# Designing a minibinder for a Paenibacillus carboxymuconolactone decarboxylase family protein

Our target is a carboxymuconolactone decarboxylase family protein from an unclassified Paenibacillus.

Target sequence: METRFIMGKVFPKGYAAVGNLYKVATESSIEMTLQELMYIRASQINKCAFCIDGHTKKARAYGETEQRIYALSAWEDSNLFTEKEKAALALTESITLINKEQLPDSVYREVEKHFSQEEIAELIMAAIMINTFNRVAIATRLIP

Starting binder: VTERQYDRLEALAKEYKKEAKKIQKKAAAAGYSPKKVYQLLKKLEKKYQKKMKKVIKDDDDGDDDDDDDLYGYLLAFLFFYDFQ

The two are predicted to dock like this:
Amino acid sequence: METRFIMGKVFPKGYAAVGNLYKVATESSIEMTLQELMYIRASQINKCAFCIDGHTKKARAYGETEQRIYALSAWEDSNLFTEKEKAALALTESITLINKEQLPDSVYREVEKHFSQEEIAELIMAAIMINTFNRVAIATRLIP
Amino acid sequence: VTERQYDRLEALAKEYKKEAKKIQKKAAAAGYSPKKVYQLLKKLEKKYQKKMKKVIKDDDDGDDDDDDDLYGYLLAFLFFYDFQ
């Protein structure tokens, strides 16, 4: 399996646009460890090996444990994650699987218990950002 | 971004990864908090963004209208290269 092309070489303006979306996420008030959990989970759902490899390494660099990473695909049935983390993960799954149930009110109200409206906007954009990166990596066949 | 510029960016990205690994090894040995590790890695990222901007702007005739495009490009570049 070979990489199809390098986006940064073929379409620099598109590459820059994706990077600017990432900039917004990195300037977020949301804790980086939570952001990395969201990024790993979305990458698992989208089956993006390149992004799973990169974000699990970044999560570990920021202090994440292997046990939490291993359990992440089953976060709902686990006491390893806080209710705040579970709310953000549920939001991430809804946005990633947008065609399944859109963003149900039950998921949104759970997020409201733990986050301000500004923080919710940041969570939504972070979830969109990782889905965008997953799609670039998958479509161009980036390999870990 | 020209092919030559891209090659120079890749050389800088290799240096960045090497320095990031040094920070991670030191943090593990010294027991740094996750917040301190994040701050150190962010500082390193900013350092290398400046170096990479110089690679692009030294070959450019001074068109400044694309500063946001350049910053976005370099963030995407570091993101995807850091995962390799």
């Amino acid at each position: 399996m070979e990489t199809r092309f390098i986006m940064g070489k073929v379409f620099p303006k598109g590459y820059a646009a994706v990077g600017n979306l990432y900039k917004v996420a990195t300037e977020s008030s949301i804790e980086m460890t939570l952001q990395e959990l969201m990024y790993i989970r979305a990458s698992q759902i989208n089956k993006c090996a390149f992004c799973i490899d990169g974000h699990t390494k970044k999560a570990r660099a920021y202090g994440e444990t292997e046990q939490r990473i291993y359990a992440l695909s089953a976060w709902e049935d686990s006491n390893l994650f806080t209710e705040k983390e579970k709310a953000a993960l549920a939001l991430t799954e809804s946005i990633t699987l947008i065609n399944k149930e859109q963003l149900p009110d039950s998921v949104y109200r759970e997020v409201e218990k733990h986050f301000s409206q500004e923080e919710i906007a940041e969570l939504i954009m972070a979830a969109i950002m990782i889905n965008t990166f997953n799609r670039v990596a998958i479509a161009t066949r980036l390999i870990p | 971004v020209t092919e030559r510029q891209y090659d120079r960016l890749e050389a800088l990205a290799k240096e960045y990864k090497k320095e990031a690994k040094k920070i991670q090894k030191k943090a593990a040995a010294a027991g740094y908090s996750p917040k301190k590790v994040y701050q150190l890695l962010k500082k390193l990222e900013k350092k290398y963004q400046k170096k990479m901007k110089k690679v692009i702007k030294d070959d450019d005739d001074g068109d400044d209208d694309d500063d946001d495009d350049l910053y976005g490009y370099l963030l995407a570049f570091l993101f995807f290269y850091d995962f390799q």

Every structure and binding effect we discuss is a computed prediction rather than a laboratory measurement.

## Trial 1: phenylalanine 79 to isoleucine

We begin in the binder's third helix, where Phe79 rests against the target's Tyr22, His55 and Phe133. The mutation leaves the predicted hold about the same, so the starting design remains our incumbent. Isoleucine keeps only Tyr22, and new contacts elsewhere may compensate.

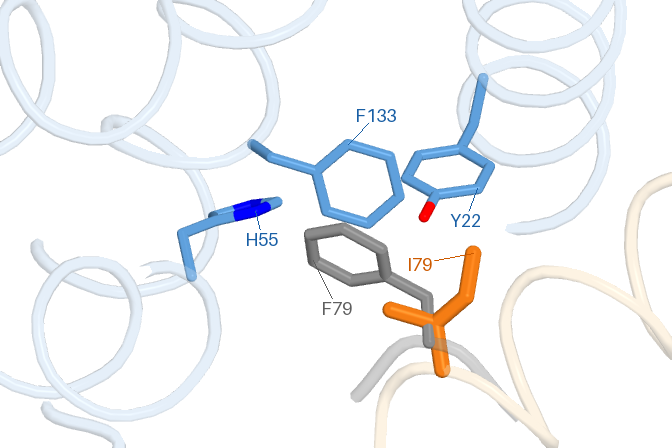
Phenylalanine 79 to isoleucine near Tyr22, His55 and Phe133, with the old side chain gray, the new one orange and target residues blue. Only one of the repeated predictions is pictured each time, with dashes for its possible hydrogen bonds; the text counts only contacts that most of the models share.

## Trial 2: tyrosine 6 to phenylalanine, phenylalanine 77 to methionine, phenylalanine 79 to tyrosine

Tyr6, in the binder's first helix, meets the target's Ile6 and Lys9. Phe77 grazes target Tyr15, and Phe79 sits as before. Predicted binding comes out stronger, and we carry all three mutations forward.

Phe6 adds target Gly8, while Met77 still grazes Tyr15. Tyr79 keeps the ring's contacts and hydrogen-bonds to target His55. That bond is a plausible contributor, though no mutation is isolated.

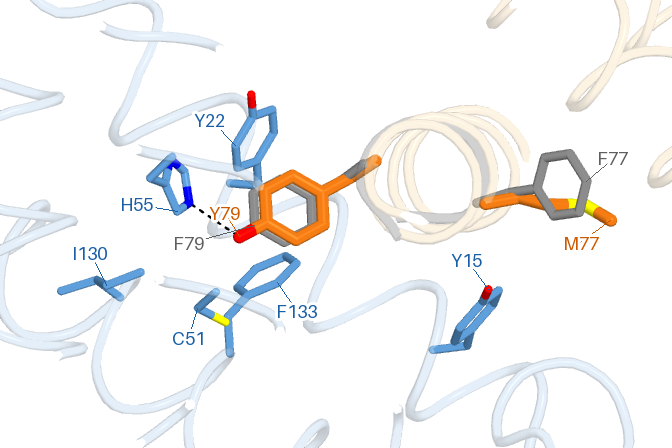
Phenylalanine 79 to tyrosine and phenylalanine 77 to methionine, with target Tyr15, Tyr22, His55 and Phe133.

## Trial 3: glutamine 24 to arginine, aspartate 82 to glutamate

The binder's Gln24 touches target Ala61, while its Asp82 has no lasting partner. The model expects binding to rise, and this pair joins the incumbent. Both positions keep much the same contacts, and binder Val37 now meets Ala61, so the contacts explain little.

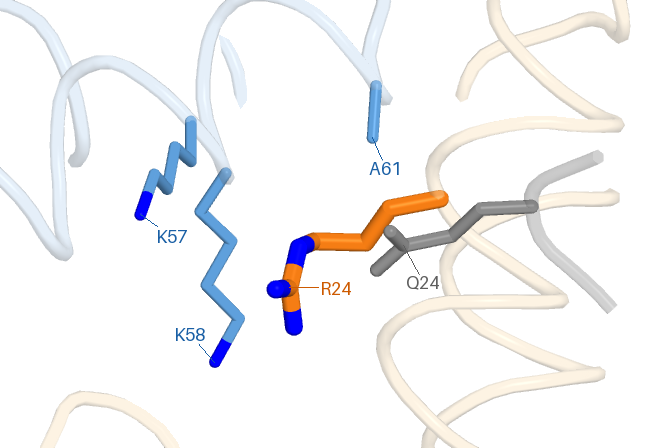
Glutamine 24 to arginine, with target Lys57, Lys58 and Ala61.

## Trial 4: tyrosine 79 to glutamate, phenylalanine 80 to tyrosine

Binder Tyr79 bonds to target His55, and neighboring Phe80 nestles among the target's Tyr15, Phe50, Phe133, Val136 and Leu142. Predicted affinity decreases, and we keep the incumbent.

Glu79 gains a hydrogen bond to target Tyr22 and a salt bridge to Lys58, but gives up His55 and Phe133. Tyr80 loses Tyr15, Phe133 and Val136. The added polarity probably cannot repay the lost hydrophobic packing.

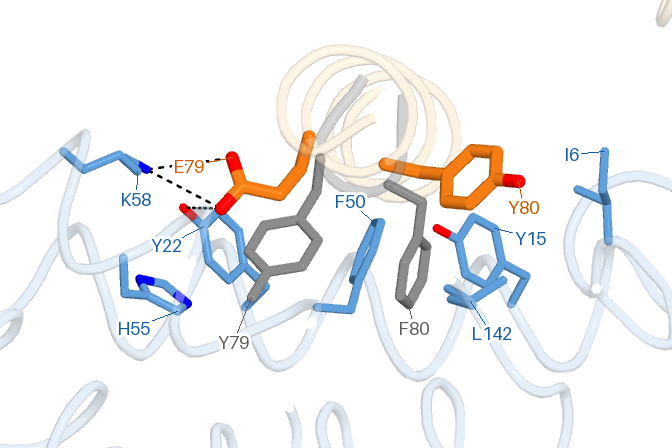
Tyrosine 79 to glutamate and phenylalanine 80 to tyrosine, with target Tyr22, Phe50, His55, Lys58 and Leu142.

## Trial 5: tyrosine 73 to phenylalanine

Binder Tyr73 lies along the target's Gly8, Pro12, Tyr15 and Ala16, hydrogen-bonding to the Gly8 backbone. Binding drops in the model, so tyrosine stays. Phenylalanine preserves the packing but cannot make that bond, and binder Lys42 loses its salt bridge to target Glu27. Either loss might matter here.

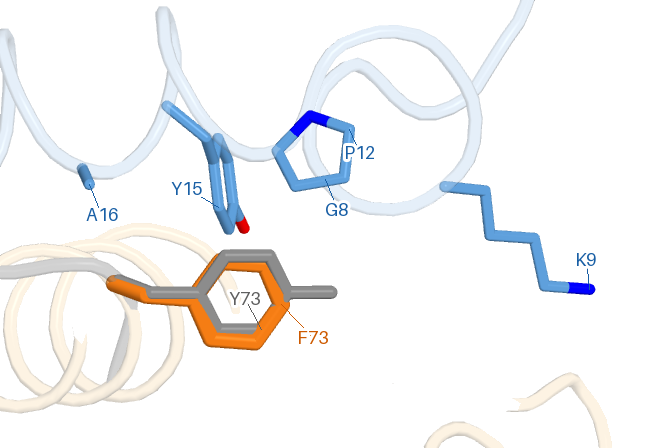
Tyrosine 73 to phenylalanine, with target Gly8, Pro12, Tyr15 and Ala16.

## Trial 6: leucine 41 to phenylalanine, aspartate 69 to glutamate

Leu41, in the binder's second helix, touches target Tyr62, and binder Asp69 brushes target Ala16. The predicted hold tightens, giving us a new incumbent.

Phe41 spans the target's Lys58, Ala61 and Tyr62, while Glu69 remains peripheral. Binder Glu82 also forms a salt bridge with Lys58. The broader ring may fill this patch better, but the mutations share the credit.

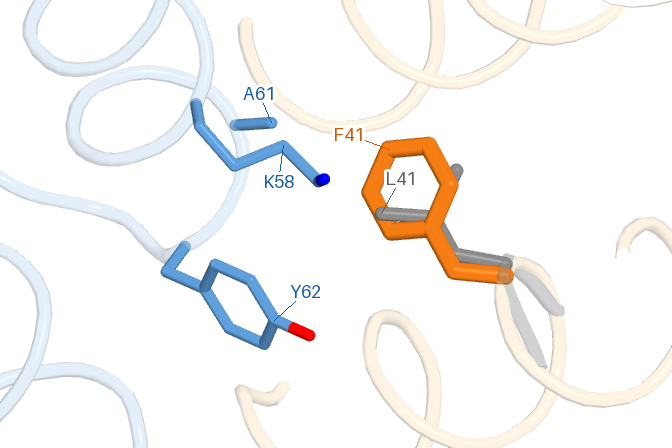
Leucine 41 to phenylalanine, with target Lys58, Ala61 and Tyr62.

## Trial 7: glycine 72 to tryptophan, alanine 76 to methionine

Binder Gly72 skims the target's Tyr15, Ala16, Gly19 and Asn20, and Ala76 sits against Tyr15. Predicted binding comes out far weaker than the incumbent's, so we keep neither mutation.

Yet both side chains gain contacts: Trp72 hydrogen-bonds to target Asn20, and Met76 reaches Val18, Tyr22 and Phe133. Perhaps their bulk stops the helix from seating closely, since the binder's first helix loses contacts.

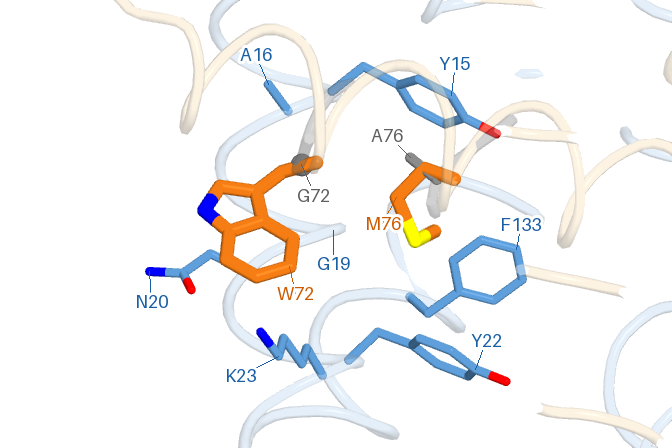
Glycine 72 to tryptophan and alanine 76 to methionine, with target Tyr15, Gly19, Asn20, Tyr22 and Phe133.

## Trial 8: glutamate 69 to serine

Binder Glu69 only brushes the target's Lys13, Ala16 and Asn20. The model expects binding to hold, and the incumbent stays. Serine still brushes Ala16 and Asn20, suggesting that this position contributes little.

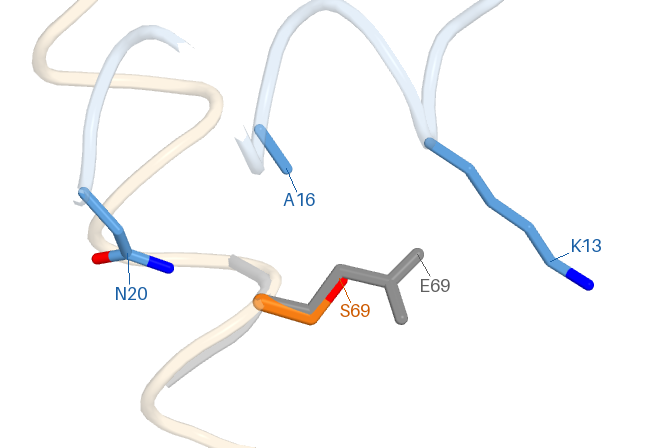
Glutamate 69 to serine, with target Lys13, Ala16 and Asn20.

## Trial 9: glutamate 82 to lysine

Binder Glu82 forms a salt bridge with target Lys58. Predicted affinity decreases relative to the incumbent, so glutamate stays. Lysine puts a positive charge beside Lys58, probably turning attraction into repulsion.

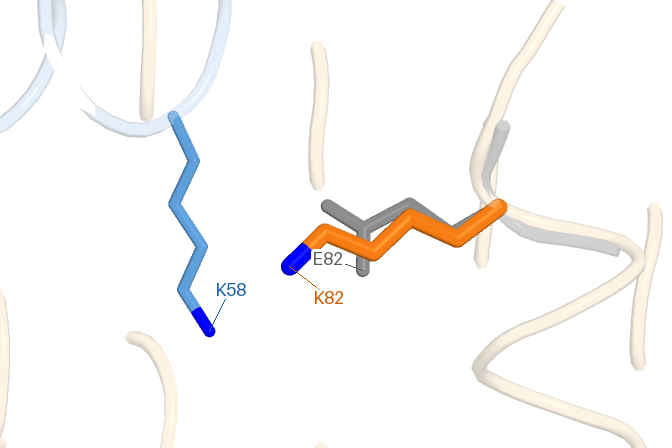
Glutamate 82 to lysine, with target Lys58.

## Trial 10: phenylalanine 6 to arginine, alanine 76 to isoleucine, tyrosine 81 to methionine

Binder Phe6 meets the target's Ile6 and Lys9, Ala76 meets Tyr15, and Tyr81 grazes Ile6 and Tyr15. Modelled binding drops sharply, and we discard the set. The binder cannot be placed reliably, so we have no new contacts to interpret. Crowding at position 76 is one possibility.

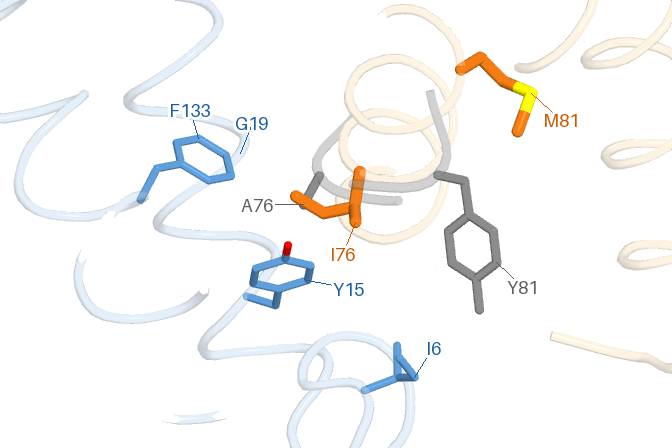
Alanine 76 to isoleucine and tyrosine 81 to methionine, with target Ile6, Tyr15, Gly19 and Phe133.

## Trial 11: aspartate 68 to asparagine, leucine 75 to aspartate, tyrosine 79 to valine

Binder Asp68 makes a backbone hydrogen bond with target Asn20. Leu75 leans on the target's Tyr22 and Lys23, and Tyr79 bonds to His55. The predicted hold loosens, and the incumbent stands.

Asn68 retains its bond, but Asp75 loses Tyr22 and Val79 loses His55. Since isoleucine is tolerated at 79 in trial 1, the charge replacing leucine may well share the blame.

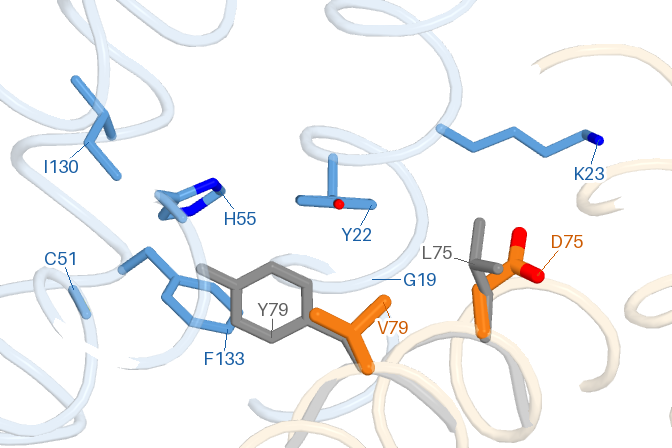
Leucine 75 to aspartate and tyrosine 79 to valine, with target Gly19, Tyr22, Lys23, His55 and Phe133.

## Trial 12: glutamate 69 to aspartate, phenylalanine 80 to leucine

Binder Glu69 lies at the interface's edge, while Phe80 fills the target's hydrophobic pocket between Tyr15 and Phe50. Predicted binding comes out weaker, so we keep the incumbent.

Asp69 just grazes target Ala16. Leu80 retains Phe50 and Leu142 but loses Tyr15, Phe133 and Val136. Given that position 69 tolerates serine, an underfilled pocket seems the likelier cause.

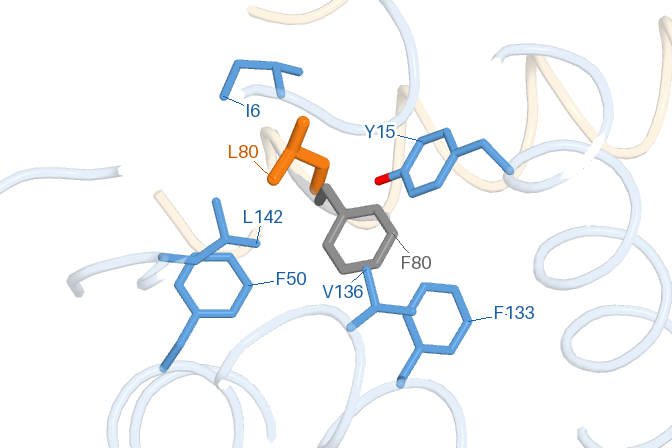
Phenylalanine 80 to leucine, with target Tyr15, Phe50, Phe133, Val136 and Leu142.

## Trial 13: glutamate 69 to lysine, alanine 76 to valine, phenylalanine 80 to tyrosine

Again, binder Glu69 is peripheral, Ala76 touches target Tyr15, and Phe80 occupies the pocket. The model expects binding to fall steeply, and we carry nothing forward.

Lys69 makes only glancing contacts, and Val76 adds the target's Gly19 and Phe133. Tyr80 again loses Tyr15, Phe133 and Val136. Crowding at 76 and an ill-fitting hydroxyl at 80 could both contribute.

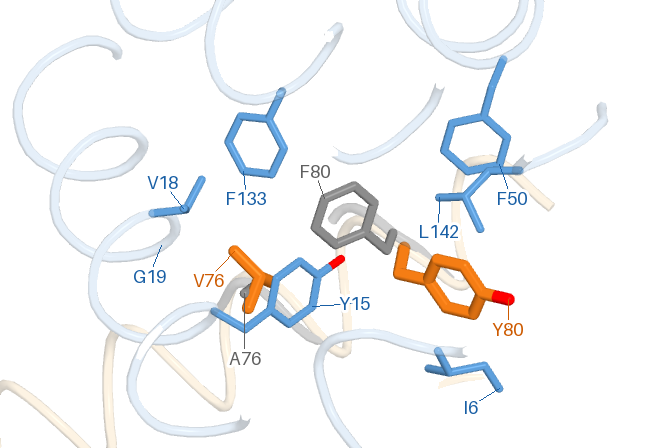
Alanine 76 to valine and phenylalanine 80 to tyrosine, with target Tyr15, Gly19, Phe50, Phe133 and Leu142.

## Trial 14: aspartate 65 to leucine

Asp65 sits in the binder's acidic loop, without a persistent target partner. Predicted affinity increases, and this design becomes the incumbent. Leucine settles against the target's Pro12 and Lys13, probably burying the proline ring and the nonpolar stem of the lysine.

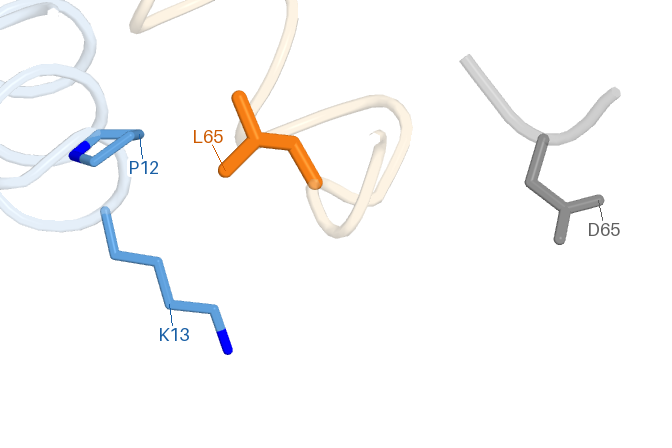
Aspartate 65 to leucine beside target Pro12 and Lys13, with the old binder overlaid on the new pose.

## Trial 15: arginine 24 to lysine, proline 34 to leucine, tyrosine 79 to alanine

Binder Arg24 touches the target's Lys57 and Ala61, Pro34 touches Thr33, and Tyr79 meets Tyr22, His55 and Phe133. Modelled binding drops heavily, so the incumbent stays.

Lys24 and Leu34 disengage, and Ala79 loses His55. Binder Val37 also leaves target Ala61 and Tyr62, suggesting that the second helix shifts, though we cannot single out a mutation.

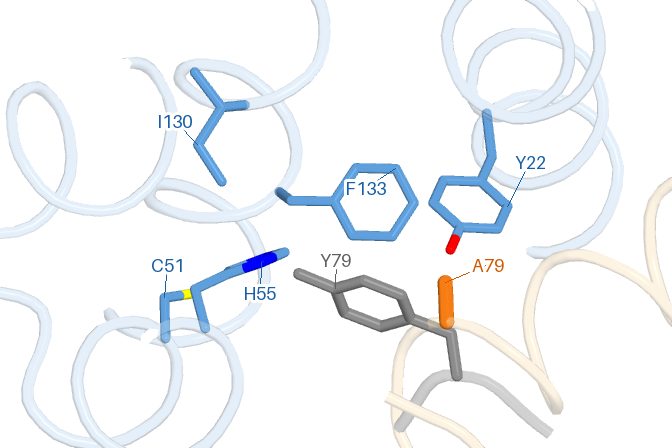
Tyrosine 79 to alanine, with target Tyr22, His55 and Phe133.

## Trial 16: tyrosine 73 to phenylalanine

We return to binder Tyr73, still bonded to the target's Gly8 backbone and lying along Pro12, Tyr15 and Ala16. The predicted hold is neither tighter nor looser, and we keep tyrosine. As in trial 5, the packing survives and the bond goes, but now no other contact is lost. The hydroxyl's value apparently depends on the surrounding design.

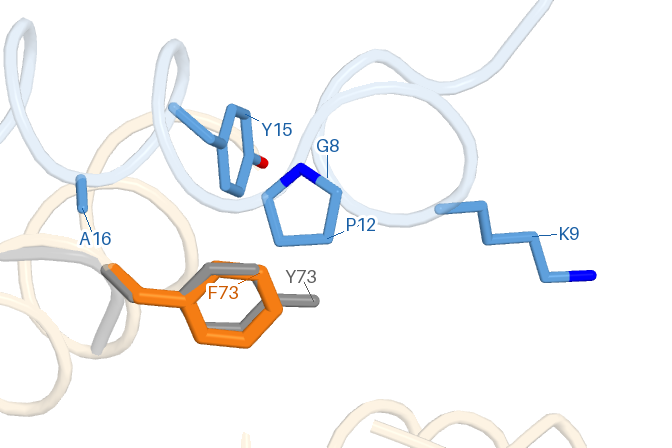
Tyrosine 73 to phenylalanine, with target Gly8, Pro12, Tyr15 and Ala16.

## The final design and the target's preferences

Our best design comes from trial 14 and carries the mutations of trials 2, 3, 6 and 14. Its predicted binding is far stronger than the starting binder's, with a confidently modelled interface.

Final binder: VTERQFDRLEALAKEYKKEAKKIRKKAAAAGYSPKKVYQLFKKLEKKYQKKMKKVIKDDDDGDDLDDDELYGYLLAMLYFYEFQ

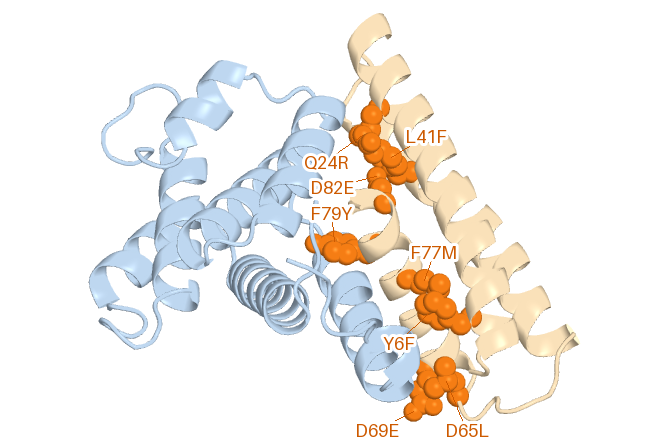
The final complex, with the target pale blue, the binder pale orange and mutated side chains as orange spheres.

So what does this target want? The predictions favor a hydrophobic face on the binder's third helix. That means phenylalanine at 80 for the target's pocket around Phe50 and Phe133, an aromatic ring at 73 along Pro12, and leucine at 75. At 79 they lean toward tyrosine, which bonds to target His55, although isoleucine can stand in for the original phenylalanine.

Around that core, they favor binder Leu65 against target Pro12, Glu82 opposite Lys58 and, less certainly, Phe41 over Ala61 and Tyr62. Binder position 69 appears forgiving.

They disfavor lysine at binder position 82. From combined mutations, they also caution against enlarging Gly72 or Ala76, placing acids at 75 or 79, and replacing Phe80 with leucine or tyrosine.